# Mutating a minibinder against a DUF5069 protein

The surface this minibinder covered belongs to a DUF5069 domain-containing protein from Opitutae. It was mostly helical, with aromatic and aliphatic side chains, several glycines and prolines, and a scattering of charged residues. All the structures and binding effects described here were computed, and none was measured.

Target sequence: MARSQPIPGSTGAILRELPSAYVPHAATGLLHLPRFIAKAKYVKTHGALPPSYAKNYKRGMDGFLSLHLGVEPDAVERVVHGAESDAQIDAGLLALFPADLRVAEWNRWYVQRGLSGPGREFLTEALTNMGCADRLEDILTLPDLLEFDEGRLT

Starting binder, 68 residues: DEKKFEKKVKKLLKKLKKYAKKWNKKNPGDLIVILDAIFVFMVYGDEDDDDDIPFLTYKEAREILRSQ

Computed backbone of the complex, before any changes:
Amino acid sequence: MARSQPIPGSTGAILRELPSAYVPHAATGLLHLPRFIAKAKYVKTHGALPPSYAKNYKRGMDGFLSLHLGVEPDAVERVVHGAESDAQIDAGLLALFPADLRVAEWNRWYVQRGLSGPGREFLTEALTNMGCADRLEDILTLPDLLEFDEGRLT
Amino acid sequence: DEKKFEKKVKKLLKKLKKYAKKWNKKNPGDLIVILDAIFVFMVYGDEDDDDDIPFLTYKEAREILRSQ
């Protein structure tokens, strides 16, 4: 029997502009940061994110990365919106961020969301609501869920 | 406003620990368990403050972590 795939439209519109959850930011090595930057760029250009992404913008994983770095999510957005190039974004973010980014600590934590504890309960409910509870055996983490929801993982 | 914020943060912390008890009944305030619960509230939380898993803002999460 074919493995379950998300019910079309069950999680709302999909943004093709977002990079993979597994692509690190080139200048810092931080996972997730490319997705946060991409959403901020989208907001700069379009005024808002689709509803499927708006709830977690500067919240959720964006918010938690910001907590890790000790910076305001709004400050990250302001750097992106004030920049005219990726080089200016990177320079502005490095100036905003602490000297020690604790990249290994963040990346190690990030790739493990959903494996156990409260995060596992969230992943279980999310896959169940997508009609894909059978995929709990191979969609193991929240980054995996993002890849699955966005079609990079099937 | 400051006193109202502090009151809300205390209420949210109680809900976070209540949720976290599923995963560590002896130490629901363990930092790792609380961080996971904060993540769930920030991502999955309901806008209705009366829910068991209410939405958690960045400012509320930061204050909770600083108070621990």

Binder helix 1 lay against target P118 and E121. Helix 2 ran across the middle of the site, including target M61, F64, W109, F122 and L142. The following loop passed target R59, and helix 3 covered the area around target L67 and E72.

A script chose the mutations. Each candidate was made from, and compared with, the best design so far, called the template.

## D36E

The D36E variant's predicted affinity for the target decreased sharply. In binder helix 2, D36 had formed a salt bridge with target R113 and rested against P118. Glutamate kept the charge but added a methylene, and the candidate could not be placed reliably on the target. The extra reach may have put the carboxylate out of register. The starting design remained the template.

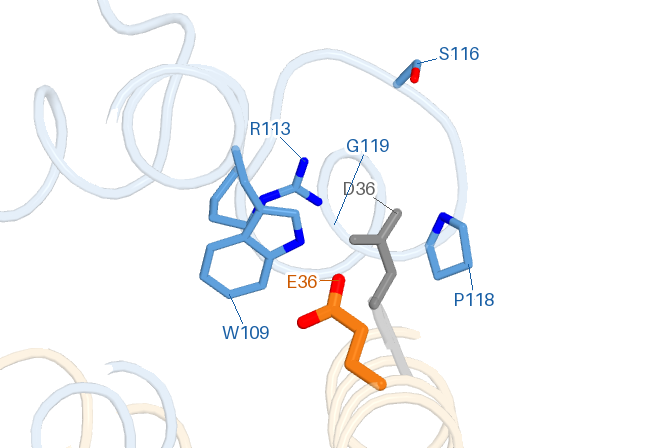
D36E near target W109, R113 and P118, with the old side chain in gray, the new one in orange and target residues in blue. Dashes in these pictures mark polar contacts in a single prediction; some don't hold up in repeat predictions, and the text doesn't count them.

## F55E

In the F55E variant, predicted recognition of the target was much poorer. The binder's loop residue F55 had lain against target R59. Glutamate might seem a natural partner for arginine, but no dependable bound arrangement emerged, and the mutation was dropped. Arginine's flat guanidinium group also pairs well with aromatic rings, and that kind of contact probably mattered more here than opposite charge.

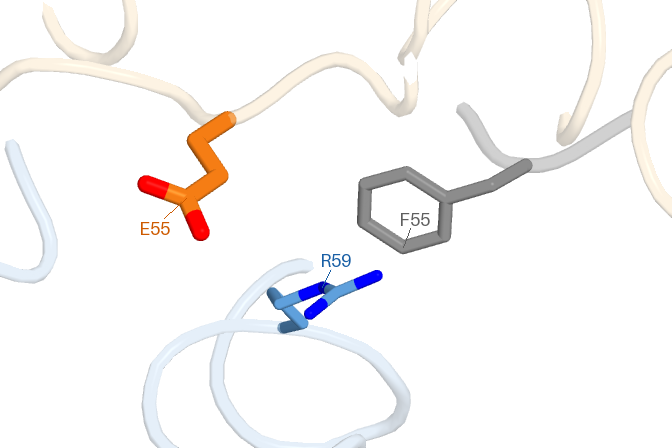
F55E beside target R59, with the variant superimposed on the template's pose.

## F39Y and F55L

Modeling suggested that, with F39Y and F55L, the binder lost affinity for the target. F39 in binder helix 2 had nestled among target M61, W109 and L142, where tyrosine would add a hydroxyl to largely nonpolar surroundings. Leucine at binder position 55 removed the ring next to target R59. The candidate's placement was uncertain, and either mutation could have been responsible. Neither was kept.

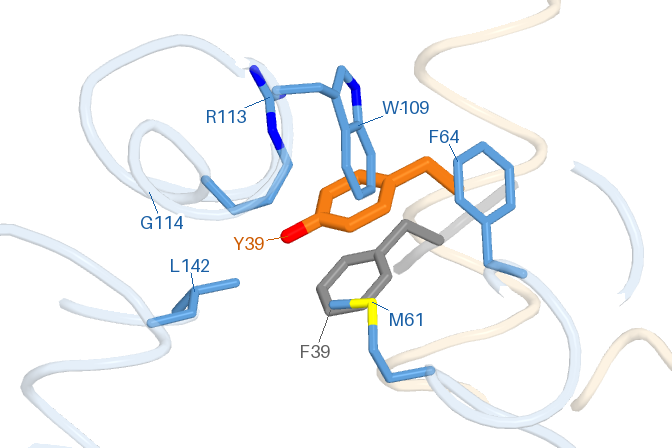
F39Y among target M61, F64, W109, R113 and L142.

## F39M

When F39M was modeled, the complex with the target was strongly destabilized. Methionine is hydrophobic, but it is more flexible than phenylalanine and has no flat face to offer target M61, W109 and L142. With no trustworthy pose to inspect, the inference was that this spot needed the ring's shape as well as its nonpolar character. The template kept F39.

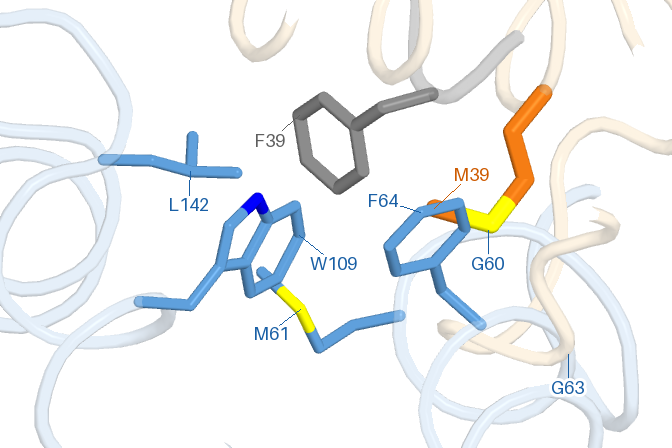
F39M overlaid on the template's pose, near target M61, F64, W109 and L142.

## Y19R and F39H

Y19R with F39H was worth a look, because it impaired predicted binding. Y19 in binder helix 1 had touched target P118 and E121, hydrogen bonding to the latter, and arginine exchanged its ring for a flexible, charged chain. Histidine at binder position 39 offered target M61, W109 and L142 a smaller, more polar ring. Both mutations plausibly cost nonpolar contact, but the binding geometry was unresolved and their effects could not be separated. The pair was discarded.

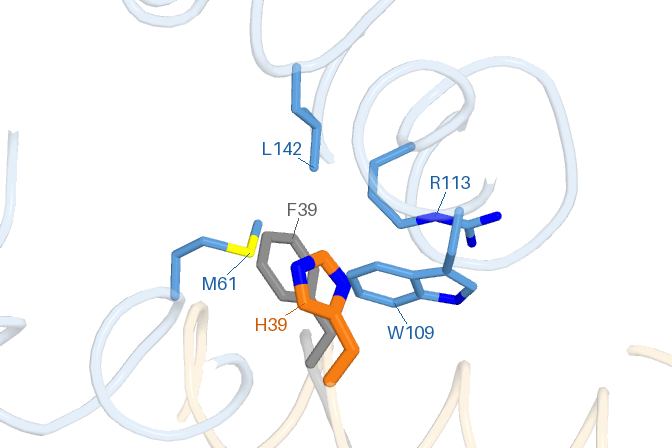
F39H with target M61, W109, R113 and L142.

## D52E and F55Y

With D52E and F55Y, the binder's predicted affinity for the target increased. Both lay in the loop after binder helix 2. Position 52 had no lasting contact with the target before or after, whereas Y55 kept the ring against target R59 and added a hydrogen bond to it. Elsewhere, binder K22 lost its salt bridge to target E121.

The new hydrogen bond was a plausible source of the gain, although F55Y was never tried alone. This candidate became the template, carrying both mutations forward.

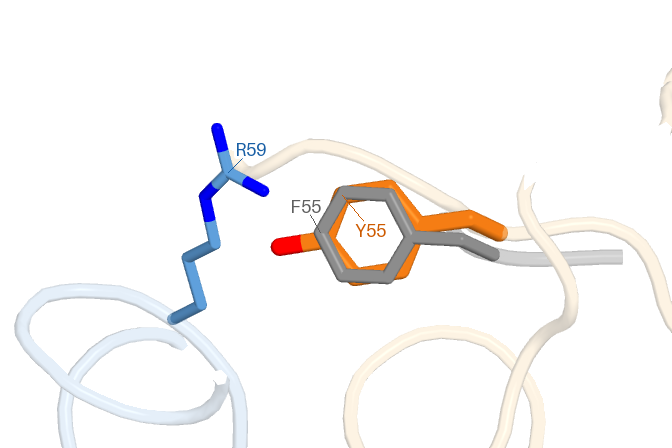
F55Y next to target R59.

## M42H and A61E

In the variant with M42H and A61E, computed recognition of the target was far poorer. M42 in binder helix 2 had leaned on target G63 and F64 and shared a backbone hydrogen bond with G60. A61 in binder helix 3 had touched target L67. The candidate found no convincing position on the target, perhaps because two nonpolar contacts became polar at once. Neither mutation could be blamed individually, and both were left behind.

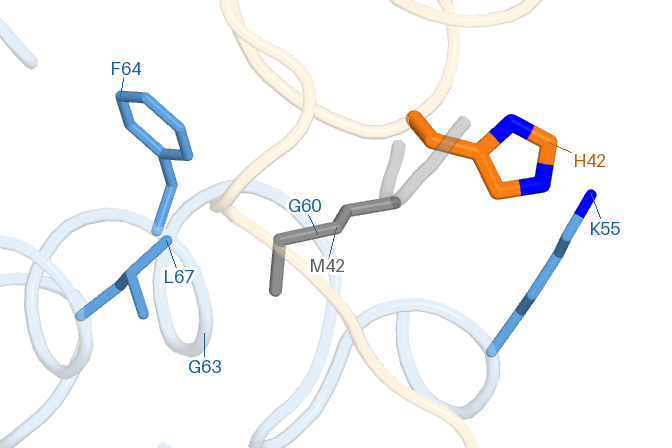
M42H superimposed on the template's pose, near target G60, G63, F64 and L67.

## R62E and L65I

Modeling suggested that, upon R62E and L65I, the binder lost much of its affinity. In binder helix 3, R62 had made a salt bridge with target E72, and L65 had contacted target L67. The charge reversal would be expected to repel E72, while isoleucine's branch near the backbone could have altered the fit against L67. The modeled complex was too uncertain to tell these explanations apart, and the template stayed as it was.

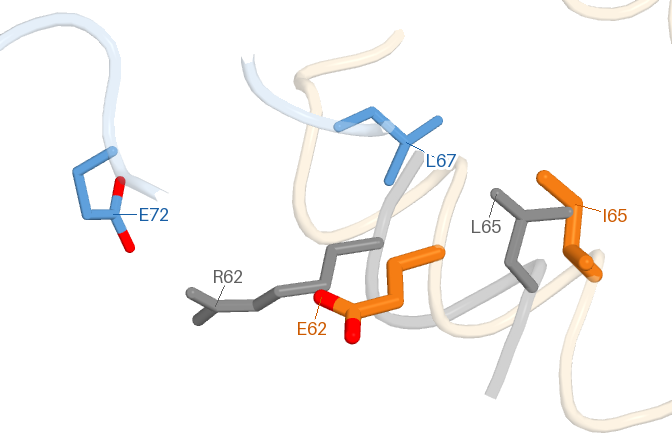
R62E and L65I with target L67 and E72.

## V40P

When V40P was modeled, the complex was severely destabilized. V40 had sat within binder helix 2 against target P118, and the variant had no well-defined bound pose. Proline lacks the amide hydrogen that a helix uses for backbone bonding, so it probably distorted the segment that also presented binder F39 and M42. Valine stayed.

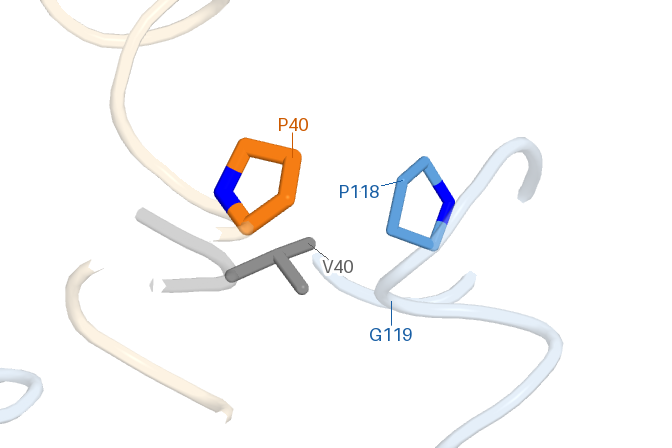
V40P beside target P118 and G119.

## Y44F

Y44F was worth a look, because it improved predicted binding. At the end of binder helix 2, both the old and the new ring contacted target F122 and L142. Y44 had hydrogen bonded to target E125 in the starting design, but that bond was already absent from the template. Removing a hydroxyl with no steady partner on the target may have made the ring easier to bury. Y44F joined D52E and F55Y in the template.

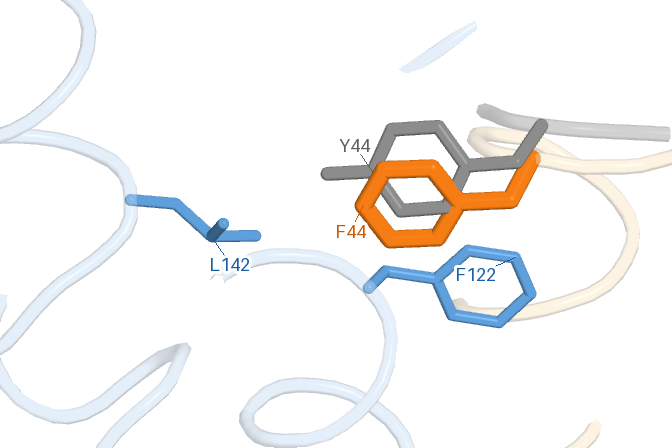
Y44F with target F122 and L142.

## N27H

The N27H variant's computed affinity for the target decreased. This position lay in the loop after binder helix 1, and neither asparagine nor histidine made a persistent contact with the target. The contacts did not explain the loss, and the mutation was not kept.

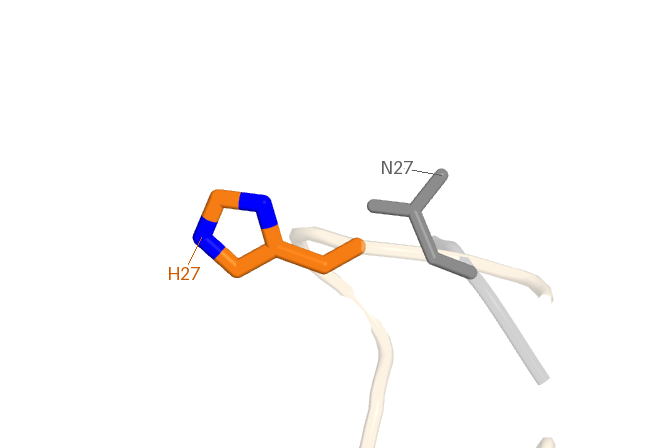
N27H in the binder, with no target residue near enough to draw.

## I34L

In the I34L variant, modeled recognition of the target was poorer. Although it belonged to binder helix 2, position 34 did not engage the target consistently with either side chain. A change in the binder's own packing was possible, but the interface offered no explanation. I34 was retained.

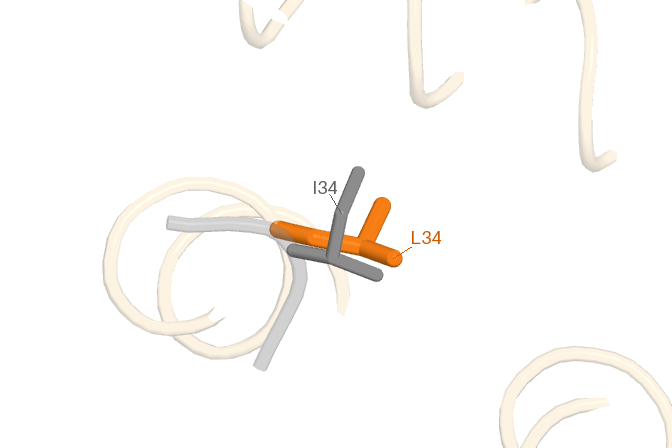
I34L, with no target residue within drawing distance.

## A61P

Modeling suggested that, upon A61P, the binder lost a great deal of affinity. Binder A61 had rested against target L67, whereas the proline variant could not be positioned with any certainty. Alanine favors a helix and proline tends to break one, so distortion of binder helix 3 was a likely cause. The candidate was set aside.

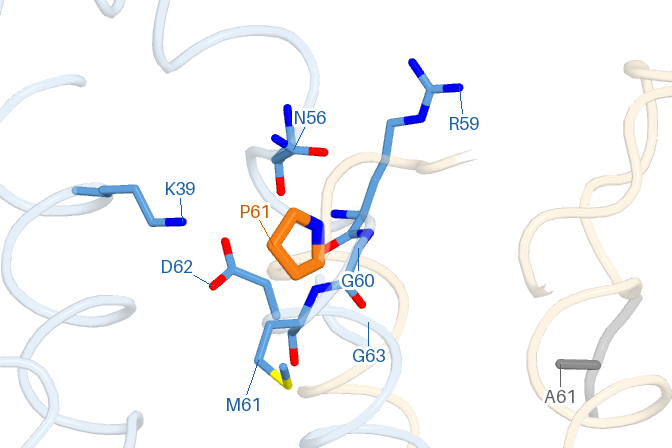
A61P overlaid on the template's pose, with target residues including N56, R59, G60, M61 and G63.

## L12K and E63Y

When L12K and E63Y were modeled together, the complex was essentially unaffected. Position 12 in binder helix 1 and position 63 in helix 3 had no sustained contact with the target before or after, which may be why such large chemical changes were tolerated. With no clear gain, the template was unchanged.

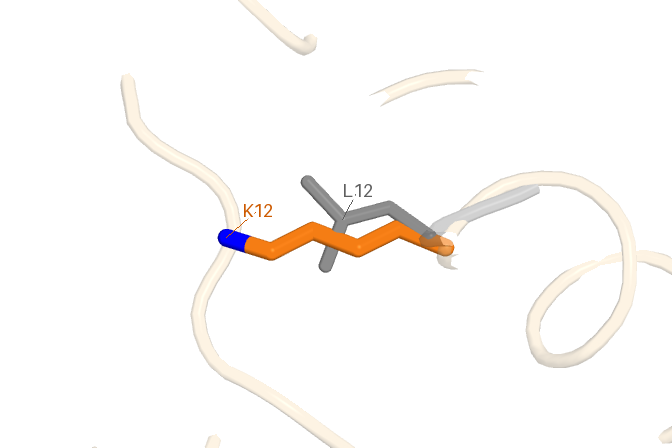
L12K, too far from the target for any of its residues to be drawn.

## Y19I

Y19I was worth a look, because it greatly impaired predicted binding. Y19 had reached from binder helix 1 to target P118, and isoleucine made no steady contact in its place. Binder R62 picked up a contact with target L67, but that evidently did not compensate. Aromatic rings sit well against proline, and the shorter, branched side chain probably could not span the gap. The template kept its tyrosine.

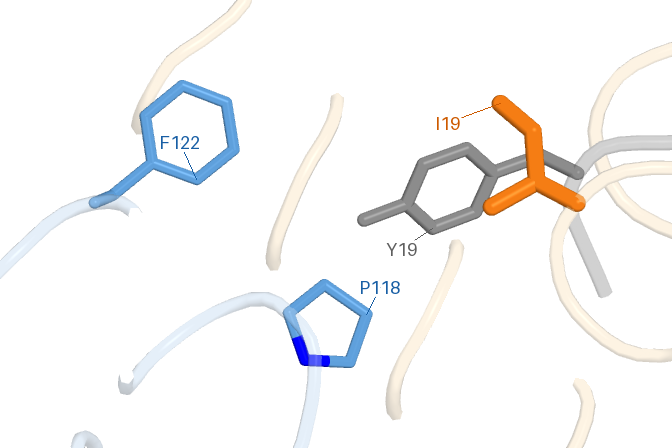
Y19I near target P118 and F122.

## L65F

The L65F variant's predicted affinity for the target fell steeply. Phenylalanine still touched target L67, as leucine had, but binder A61, a turn earlier in helix 3, lost its own contact with that residue. The larger ring may have propped the helix away from the surface. Leucine stayed in the template.

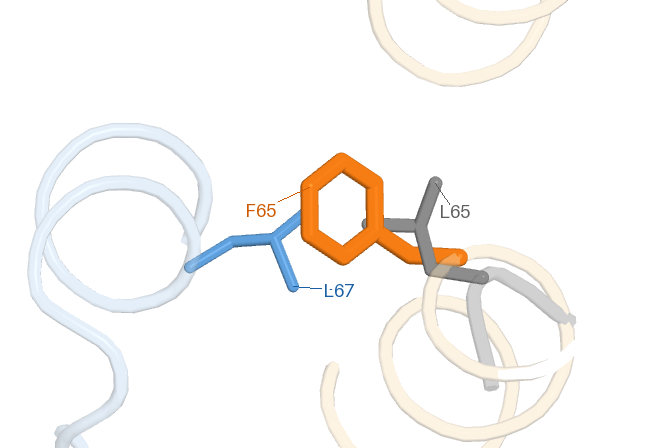
L65F beside target L67.

## V33N

In the V33N variant, predicted recognition of the target was much better. Position 33, in the loop leading into binder helix 2, had no stable contact with the target as either valine or asparagine. The changes appeared around it: binder D30 gained a hydrogen bond to the backbone of target G117, binder I32 settled onto target P118, and binder L35 contacted target F64 while binder I38 let go of it.

Asparagine can adopt backbone conformations that valine disfavors, so it may have let the loop bring its neighbors onto the target. V33N was carried into the template.

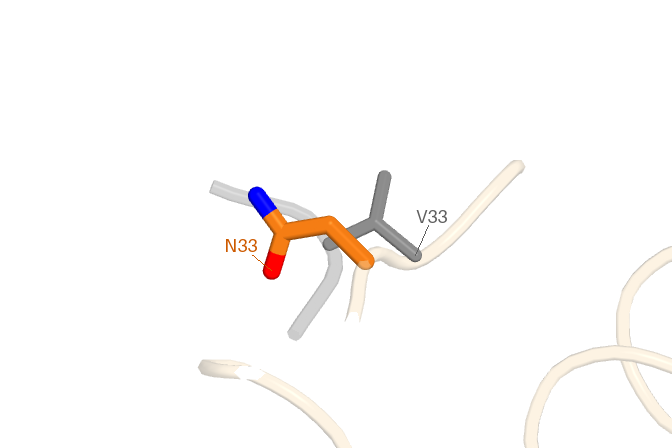
V33N, with no target residue close enough to show.

## I32Q

Modeling suggested that, upon I32Q, the binder suffered a large loss of affinity. Glutamine did not maintain this loop position's contact with target P118. Binder D30 also lost its hydrogen bond to target G117, and binder I38 replaced L35 against target F64. The contact changes that had accompanied V33N were thus reversed, suggesting that the nonpolar I32 helped anchor that arrangement. The mutation was rejected.

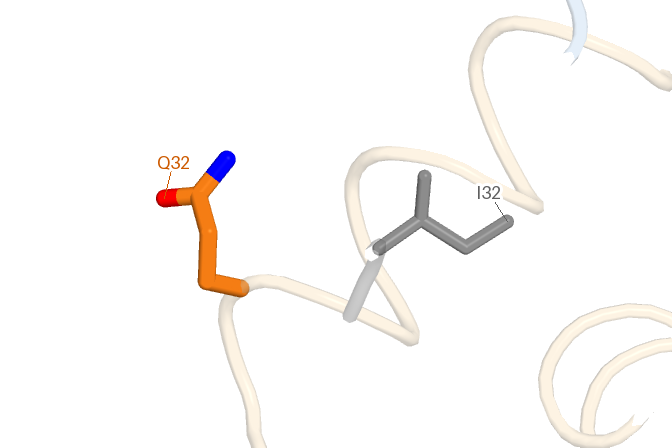
I32Q with the old binder superimposed on the new pose and no target residue near enough to draw.

## A61I

When A61I was modeled, the complex was markedly destabilized. Isoleucine in binder helix 3 still contacted target L67, so the contacts alone did not account for the result. A bulky, branched side chain may have suited the space or the helix less well than alanine, a reading compatible with the proline and glutamate candidates too. A61 was kept.

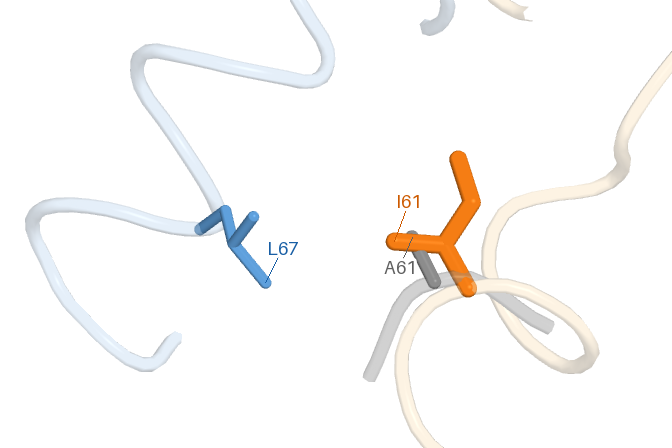
A61I next to target L67.

## The design with V33N, Y44F, D52E and F55Y

The best design overall was the candidate that added V33N to Y44F, D52E and F55Y. It was predicted to bind far better than the starting design, and its interface was modeled with confidence.

Final binder: DEKKFEKKVKKLLKKLKKYAKKWNKKNPGDLINILDAIFVFMVFGDEDDDDEIPYLTYKEAREILRSQ

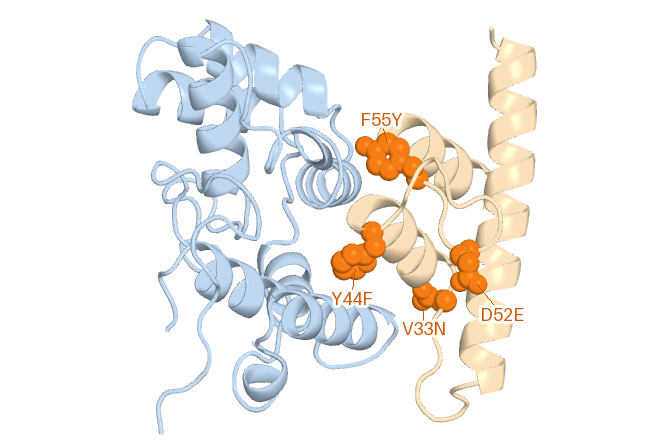
The whole final complex, with the target in pale blue, the binder in pale orange and the side chains from V33N, Y44F, D52E and F55Y as orange spheres.

## What this target wanted from a binder

The predictions favored a nonpolar face on binder helix 2. Its F39 sat among target M61, F64, W109, R113 and L142, and every candidate that replaced it fared worse. Binder L35 and M42 also covered target F64, while phenylalanine was preferred to tyrosine at binder position 44, against target F122 and L142.

Around target P118, the models favored an aromatic residue at binder position 19 and a hydrophobic one at 32, accompanied by W23 and V40. Asparagine at binder position 33 appeared to help indirectly. Aspartate was preferred to glutamate at 36 in the starting design, although its salt bridge was absent from the final interface.

Target R59 was best served by a ring at binder position 55, with tyrosine adding a hydrogen bond. On helix 3, the favored arrangement set binder Y58, a small A61 and a medium-sized L65 against target L67, with the binder's positive R62 opposite target E72.

The predictions argued against prolines within the contacting helices, polar replacements at nonpolar contacts, and extra bulk beside target L67. They also called for care at positions with no direct contact, since mutations at binder 27, 33 and 34 all shifted computed binding.